# Substitutions in a minibinder against a bacterial DjlA-domain protein

Target, a bacterial co-chaperone DjlA N-terminal domain-containing protein: MATTNDKEFRVKLETLSVSQQRQVAALFVQRVLGLSNDVRIKAALDMAMRADISDAELAVVSQAANTARVESYAQCGRDSDWNTQAGLFVAKAAVSCVRPDVEGQNLAWDAAMQVRVARTCEAASGDVTDHKEAEAQYAILDDFLSK

Starting minibinder, 94 residues: SSEKKRKKLRKFFRVMSRLFLKSMHKKGLIELSDDIDFDNVEDVLDHLNSQNPEAYQKYIKIFGHLFGIMMQMMDNGDDFDDFDDFDDFDDFDD

Folding the sequences together gives this model.
């Protein structure tokens, strides 16, 4: 049934395998890819969409994504604005897509929340104080599960 | 731990509050003060409201969203190493 709140969203995310969590997380980050111009972000998403990632491939792309996150963080320190903060949270979400699996954590949930922060930063730079990112994420997950 | 998560949340809001006030200052909407305690939400709110009630209302709406998201992330049992990225925003140059 359609997801209408974060409790339902979280329950559905917990049914996913790690590979499915990465795929769904990448779909969430794809929505905000335009808030970053770092090519390593898209590379991480492309890797996360693959069902057959090896441990070696994951380690390489995870290191690249983490380097992008660190560089984005340094940029925030130099350029204190909402757009650089949005870019940082896109990078954090990309890292979530490709980090090693940890018992008790959900990669797609973490990416979803990072994406929502990125969208809030984008909204703060304009005159808009609200966005519908959660609802878009619900629709993405429901579509993913329907296939 | 709960105390570790609360400290990381305070660092996050301190950084974002400084960013918000700098943004409003660049727009000419408020004056900045070295006296603002960014670890004290009431001090930030009092400063904004005294200078620009519209900026105050924007802060409430934006940070209400941010607070909600951060509470959801903390309930996941996540180790919040991500907040360590904000330590560079602690520089209070005189």
């Amino acid at each position: 049934m359609a997801t209408t709140n974060d409790k339902e969203f979280r329950v559905k995310l917990e049914t996913l395998s790690v590979s499915q969590q990465r795929q769904v997380a990448a779909l969430f980050v794809q929505r905000v890819l335009g808030l970053s111009n770092d090519v390593r972000i898209k590379a991480a998403l492309d890797m996360a969409m693959r069902a057959d990632i090896s441990d070696a491939e994951l380690a390489v792309v995870s290191q690249a994504a983490n380097t992008a996150r660190v560089e984005s963080y340094a940029q925030c320190g130099r350029d204190s604005d909402w757009n650089t903060q949005a870019g940082l949270f896109v990078a954090k979400a990309a890292v979530s897509c490709v980090r090693p699996d940890v018992e008790g954590q959900n990669l797609a949930w973490d990416a979803a929340m990072q994406v929502r922060v990125a969208r809030t930063c984008e909204a703060a730079s304009g005159d808009v104080t609200d966005h519908k990112e959660a609802e878009a994420q619900y629709a993405i997950l429901d579509d993913f599960l329907s296939k | 731990s709960s105390e570790k998560k609360r400290k990381k949340l305070r660092k996050f809001f301190r950084v974002m509050s400084r960013l918000f006030l700098k943004s409003m200052h660049k727009k000419g909407l408020i004056e900045l003060s070295d006296d603002i305690d960014f670890d004290n939400v009431e001090d930030v709110l009092d400063h904004l409201n005294s200078q620009n009630p519209e900026a105050y209302q924007k802060y409430i709406k934006i940070f209400g969203h941010l607070f909600g998201i951060m509470m959801q992330m903390m309930d996941n049992g996540d180790d919040f190493d991500d907040f360590d990225d904000f330590d560079d925003f602690d520089d209070f140059d005189d």

The site was largely helical. In the starting model, binder helix 1 lay against target Trp82 and Gln85, helix 3 ran along target Trp109, Met113, Thr120 and Ala124, and acidic helix 4 met target Arg69, Tyr73 and Lys92.

All structures and effects on binding were computed, from a prediction model's assessment of the interface, and none was measured. Each trial modified the template, meaning the best design so far, and was compared with it. Substitutions always refer to the binder.

## Trial 1: p.His65Gln and p.Asp78Ser

This pair was predicted to boost binding and became the template. In helix 3, Gln65 kept histidine's hydrogen bond to the target Thr129 backbone and added bonds to target Thr120 and His131. Loop residue Asp78 had sat near the target's like-charged Asp110, whereas serine hydrogen-bonded to it. Better polar pairing at either position could have explained the gain.

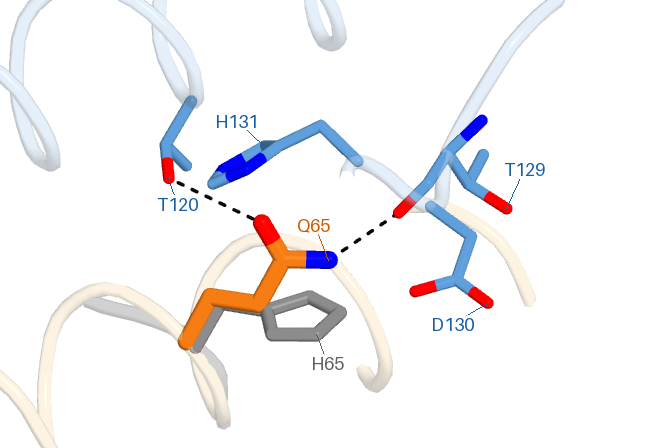
p.His65Gln near target Thr120, Thr129 and His131, with the old side chain gray, the new one orange and target residues blue. In every panel, a dashed line is a polar contact in that particular model; the description keeps to bonds found in a majority of the models.

## Trial 2: p.Ser23Thr, p.Ile69Ala, p.Ser78Gly and p.Phe83Asp

The variant scored level with the template, which stayed. Thr23 in helix 1 turned a faint contact with target Trp82 into packing and a hydrogen bond. Ala69 gave up most of isoleucine's packing on target Met113, Arg116 and Val117, Gly78 lost the bond to target Asp110, and position 83 lost a marginal contact. Gains and losses may have cancelled.

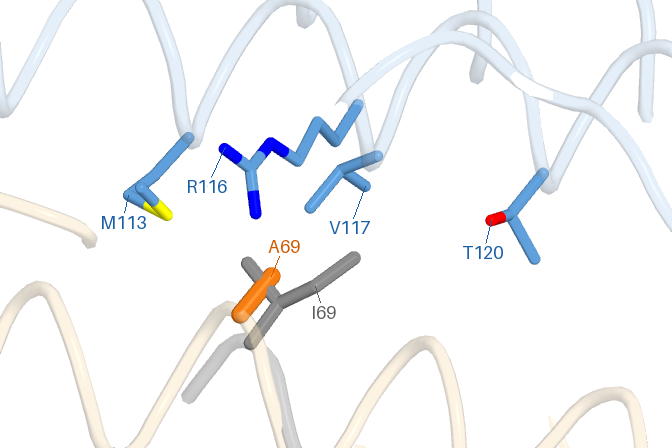
p.Ile69Ala beside target Met113, Arg116 and Val117.

## Trial 3: p.Lys27Gln and p.Lys61Arg

Predicted binding diminished, and both were dropped. Gln27 in helix 1 lost lysine's light touch on target Ser125, while Arg61 in helix 3 exchanged packing on target Thr129 for a hydrogen bond. Elsewhere, binder Met16 and Lys26 lost contacts with target Gln85 and Ser80, respectively, so a looser helix 1 may have outweighed the new bond.

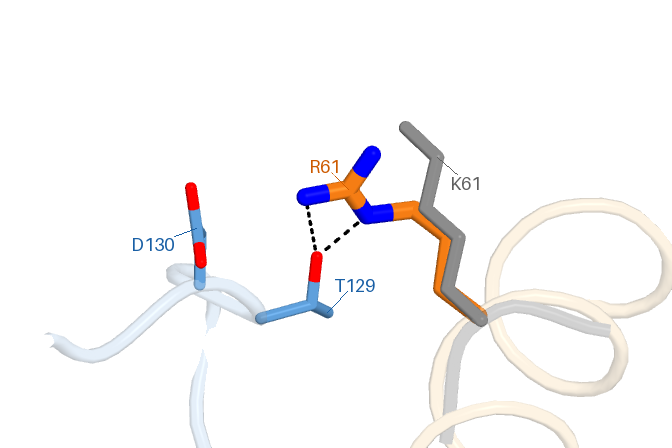
p.Lys61Arg beside target Thr129 and Asp130.

## Trial 4: p.Met73Ile and p.Asp88Asn

These left predicted binding essentially unchanged and were not kept. Binder Ile73 packed on target Met113 as methionine had. In helix 4, Asn88 gained packing and a backbone hydrogen bond with target Tyr73, where aspartate had lacked a stable contact. Binder Asp82, however, drew near target Asp110, a possible offsetting repulsion.

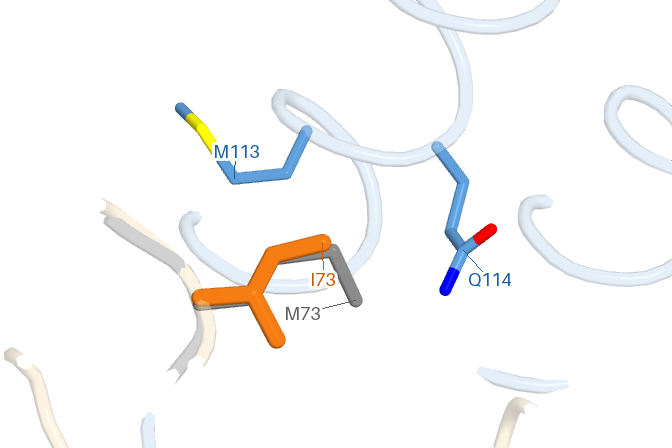
p.Met73Ile beside target Met113 and Gln114.

## Trial 5: p.Val44Ile, p.Lys61Ala, p.Ile69Ala and p.Asp88Asn

The combination scored above the template and replaced it. Position 44 in helix 2 stayed off the interface. The two alanines shed most of helix 3's packing at those positions, on target Thr129 and around target Met113, while Asn88 packed on and hydrogen-bonded to target Tyr73.

Binder Lys58 also reached the target Ala123 backbone, so smaller side chains may have let helix 3 settle differently. No substitution could be credited alone, and p.Ile69Ala and p.Asp88Asn had each appeared in a neutral trial.

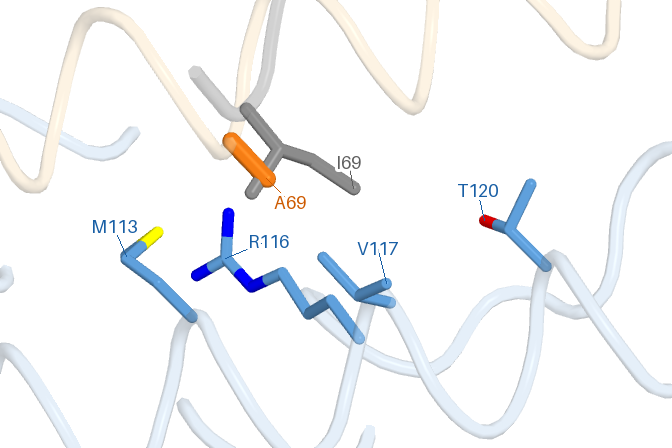
p.Ile69Ala near target Met113, Val117 and Thr120.

## Trial 6: p.Val15Phe and p.Gln72Gly

Together these were predicted to boost binding, and both were carried forward. Valine in helix 1 had made no lasting contact, but the longer Phe15 packed on target Ser80 and Gln85. In helix 3, Gly72 kept the backbone hydrogen bond to target Trp109 while losing glutamine's packing on target Trp109 and Met113 and its bond to target Asp6. The new aromatic contact was a plausible, though unisolated, source of the gain.

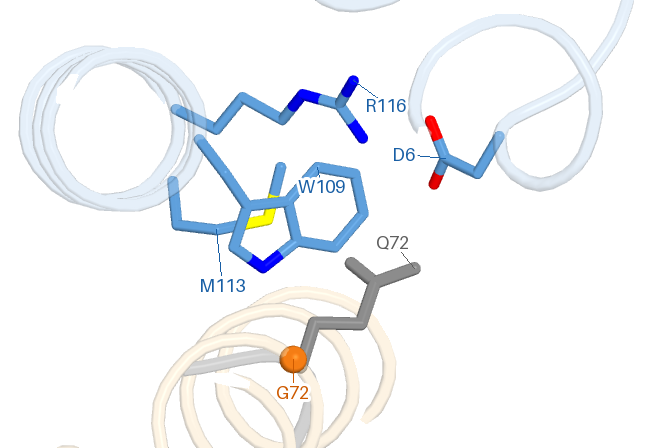
p.Gln72Gly near target Asp6, Trp109 and Met113.

## Trial 7: p.Phe12Leu, p.Leu19Lys, p.Lys58Gln and p.Ala69Val

This set scored far below the template and was discarded. Leu12 in helix 1 only grazed target Phe89, where phenylalanine had packed. Lys19 stayed on target Trp82 but traded packing on target Asp81 for bonds to the target Cys76 and Asp79 backbones. Gln58 lost lysine's bonds to the backbones of target Ala123, Ala124 and Gly126, where carbonyls at a helix end would suit a positive charge. Val69 regained packing on target Met113 and Val117, apparently too little to compensate.

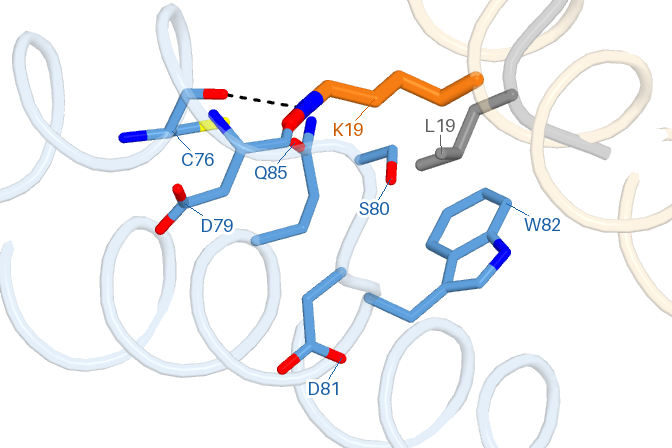
p.Leu19Lys among target Cys76, Asp79, Asp81 and Trp82.

## Trial 8: p.Phe15Leu, p.Ser23Met, p.Gly72Trp and p.Asn76Tyr

The design fell far below the template in score and was set aside. It could not be placed reliably on the target, so its contacts were unknown. In the template, Phe15 had packed on target Ser80 and Gln85, Ser23 had brushed target Trp82, and Gly72 had bonded to target Trp109. Asn76 had hydrogen-bonded to target Arg10, Asp110 and the Asn106 backbone. Two bulky rings at the end of helix 3 may have disrupted that compact polar network.

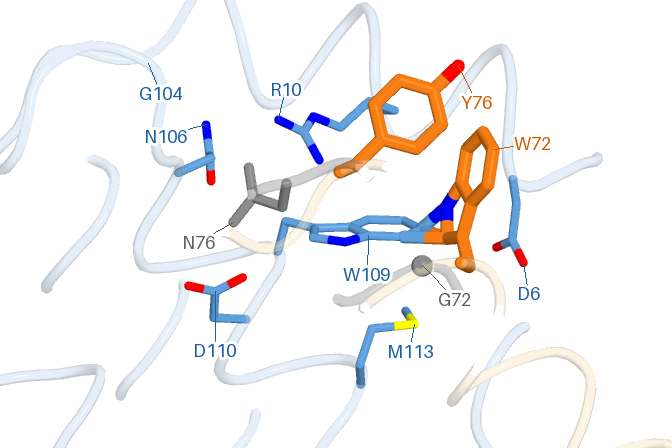
p.Asn76Tyr and p.Gly72Trp with target Arg10, Asn106, Trp109 and Asp110.

## Trial 9: p.Phe12Lys, p.Ser17Gly, p.Leu19Ala and p.Ser78Asp

These were predicted to diminish binding, so the template stood. Lys12 still packed on target Phe89 and added a hydrogen bond to target Gln85, but Ala19 lost leucine's packing on target Asp81 and Trp82. Gly17 made no stable contact, though glycine can destabilize a helix, and Asp78 only skimmed target Gln114. Weaker support from helix 1 was a reasonable explanation.

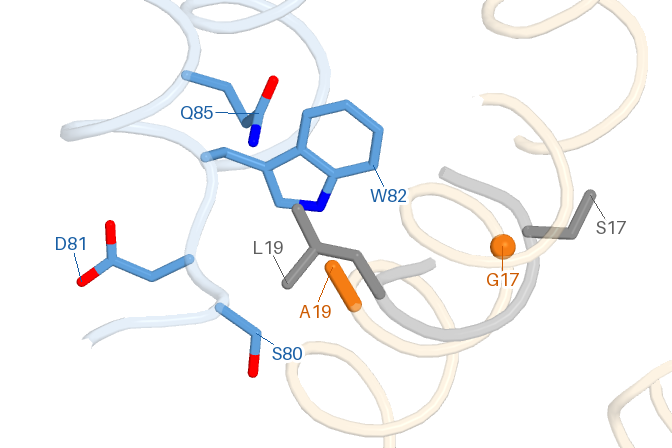
p.Leu19Ala and p.Ser17Gly with target Ser80, Asp81 and Trp82.

## Trial 10: p.Lys58Arg and p.Gly72Gln

The pair scored below the template and was not adopted. Arg58 formed a salt bridge with target Asp127 and packed on target Thr129, but abandoned lysine's three backbone partners. Gln72 recovered its packing on target Trp109 and Met113. Positive charge alone seemed insufficient at position 58, although the return of glutamine may also have cost something.

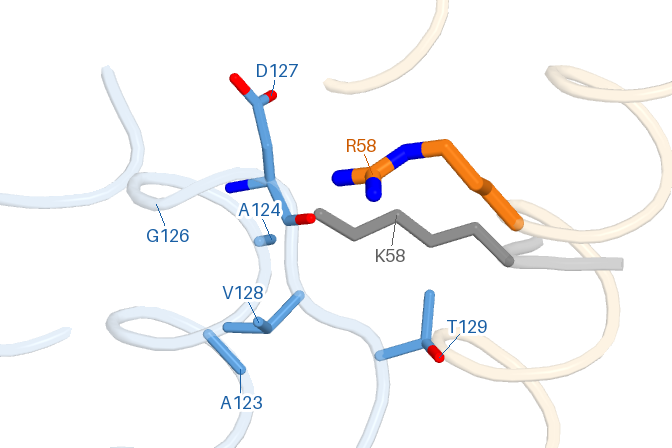
p.Lys58Arg near target Ala123, Ala124, Gly126 and Asp127.

## Trial 11: p.Leu19Trp and p.Met73Leu

A large drop in predicted binding ruled these out. Trp19 kept leucine's contacts and extended to target Ser80, while Leu73 matched methionine's packing on target Asp110, Met113 and Gln114. Binder Phe15, however, came away from target Ser80 and Gln85, and binder Lys58 lost its bond to target Ala123. The large indole may have crowded out the neighbouring Phe15.

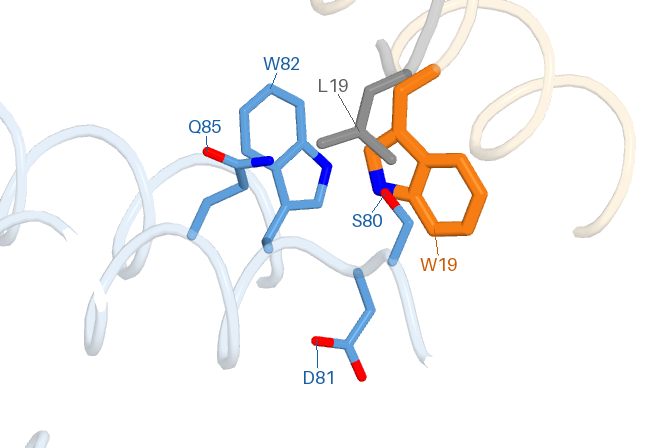
p.Leu19Trp beside target Ser80, Asp81 and Trp82.

## Trial 12: p.Gly72Tyr and p.Phe83Tyr

The two tyrosines scored on a par with the template, which was retained. Tyr72 kept the backbone bond to target Trp109, packed on it and target Met113, and hydrogen-bonded to target Asp6. Tyr83 in helix 4 replaced faint contacts with packing and a bond to target Gln85. Binder Asp82 lost its salt bridge to target Arg69 and contacts with target Tyr73, perhaps balancing the gains.

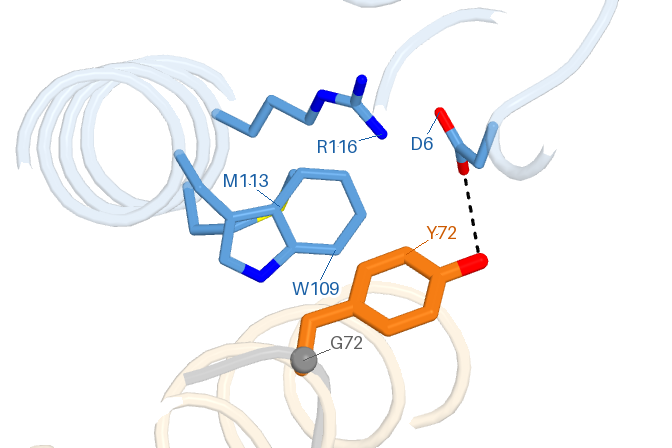
p.Gly72Tyr among target Asp6, Trp109 and Met113.

## Trial 13: p.Phe15Tyr and p.Gly72Ile

Binding was predicted to diminish, and neither was kept. Tyr15 hydrogen-bonded to target Ser80 and Gln85 but packed only on the latter. Ile72 packed on target Trp109 and Met113, yet lost the backbone bond that glycine, glutamine and tyrosine had all made. Binder Leu66, Met73 and Asn76 also lost packing, suggesting that the β-branched residue disturbed helix 3.

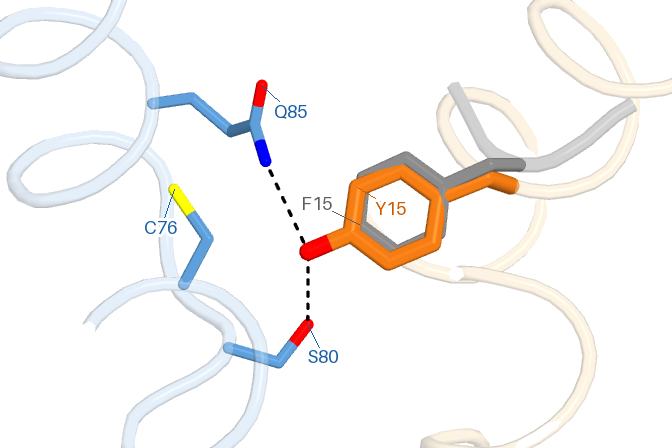
p.Phe15Tyr beside target Ser80 and Gln85.

## Trial 14: p.Gln65Asn and p.Met73Thr

This variant scored below the template and was rejected. Asn65, one methylene shorter, still packed on target Thr120 but lost the hydrogen bonds to target Thr120, Thr129 and His131. Binder Thr73 scarcely reached target Asp110, Met113 and Gln114, where methionine had packed. Both positions appeared to need length.

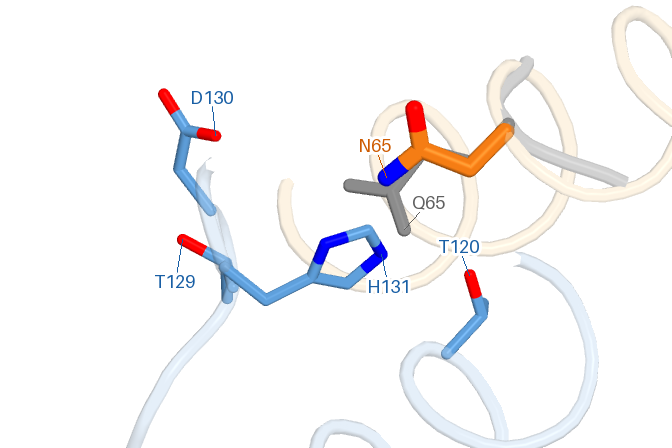
p.Gln65Asn near target Thr120, Thr129 and His131.

## Trial 15: p.Ile62Gln and p.Asp75Leu

The template stayed, as these helix 3 substitutions were predicted to diminish binding. Gln62 kept isoleucine's packing on target Thr120 and Ala124 but not Ala123, and Leu75 lost a slight contact with target Arg10. Binder Lys27 and Lys58 lost backbone bonds to target Ser125 and Ala123, respectively. A polar amide probably suited this alanine-rich patch poorly.

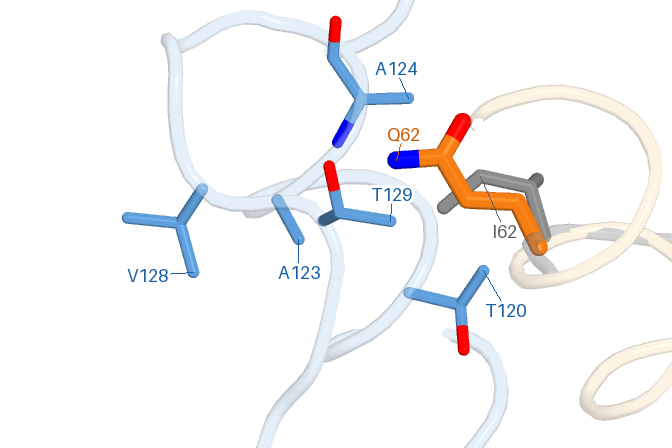
p.Ile62Gln beside target Thr120, Ala123 and Ala124.

## Trial 16: p.Phe12Glu, p.Leu19Phe, p.Lys58Tyr and p.Phe89Asn

Predicted binding diminished sharply, and the set was dropped. Glu12 traded packing on target Phe89 for a salt bridge to target Lys92. Phe19 spread onto target Ser80 and Gln85, which binder Phe15 vacated. Of lysine's three backbone partners, Tyr58 kept only target Ala124. Binder Asn89 in helix 4 lost phenylalanine's packing on target Tyr73, Cys76 and Gly77. The binder shifted on the target, possibly because two aromatic anchors were gone.

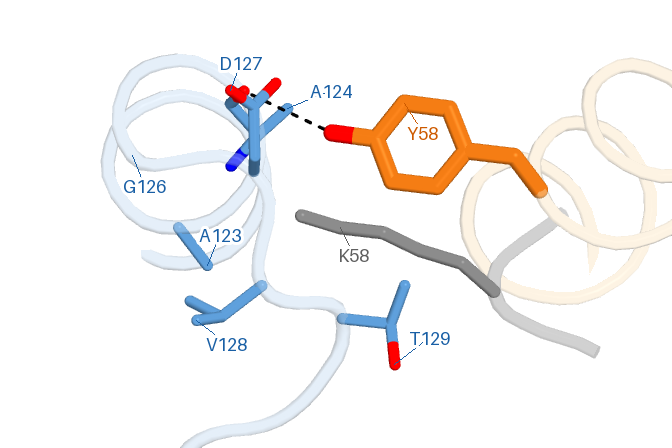
p.Lys58Tyr near target Ala124, Asp127 and Thr129.

## Trial 17: p.Lys27Leu and p.Met73Tyr

These scored below the template and were not carried forward. Leu27 could not make lysine's hydrogen bond to the target Ser125 backbone. Binder Tyr73 packed on the same target residues as methionine, but binder Leu66 and Asn76 lost packing and binder Asp82 lost its salt bridge to target Arg69. Either the missing amine or the added bulk could have been responsible.

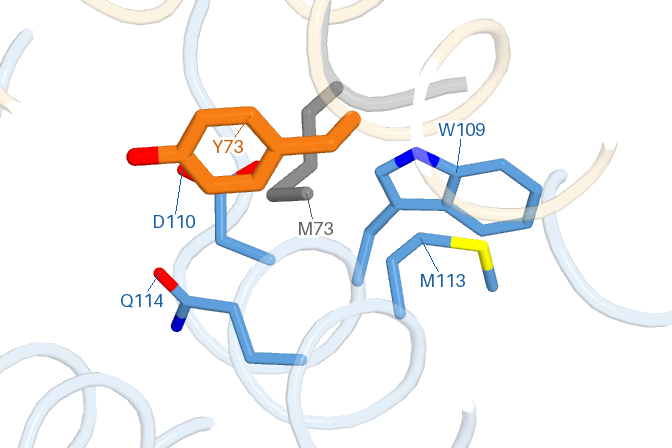
p.Met73Tyr among target Asp110, Met113 and Gln114.

## The final design

The best design came from trial 6 and scored far above the start, with a confidently predicted interface. It carried p.Val15Phe, p.Val44Ile, p.Lys61Ala, p.His65Gln, p.Ile69Ala, p.Gln72Gly, p.Asp78Ser and p.Asp88Asn.

Final sequence: SSEKKRKKLRKFFRFMSRLFLKSMHKKGLIELSDDIDFDNVEDILDHLNSQNPEAYQKYIAIFGQLFGAMMGMMDNGSDFDDFDDFDNFDDFDD

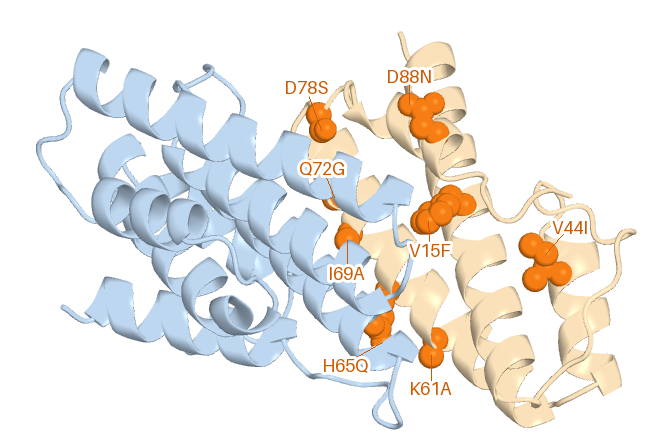
The final complex, with the target pale blue, the binder pale orange and side chains that differ from the start as orange spheres.

## What the target wants from a binder

Because substitutions came in groups, these preferences were inferences. On binder helix 1, the predictions favored hydrophobic Phe12, Phe15, Met16, Leu19 and Phe20 over the target surface from Ser80 to Phe89, centred on Trp82. On helix 4, they favored acidic Asp82 against target Arg69 and Lys92, and aromatic Phe86 and Phe89 against target Tyr73.

Along helix 3, they favored Lys58 at the target backbone from Ala123 to Gly126, with Lys27 from helix 1 nearby. Nonpolar Ile62 and Leu66 covered target Thr120, and Gln65 reached the polar partners there. Flexible Met73 suited target Met113, and compact Asn76 suited target Arg10 and Asp110. Alanine sufficed at binder positions 61 and 69, and glycine at 72.

The predictions disfavored variants that changed Leu19 to something larger, smaller or charged, replaced Phe12, Lys27 or Lys58, shortened Gln65, or made position 62 polar. Acidic side chains near target Asp110 also looked best avoided. New contacts seldom paid when they came at the expense of established packing or backbone hydrogen bonds.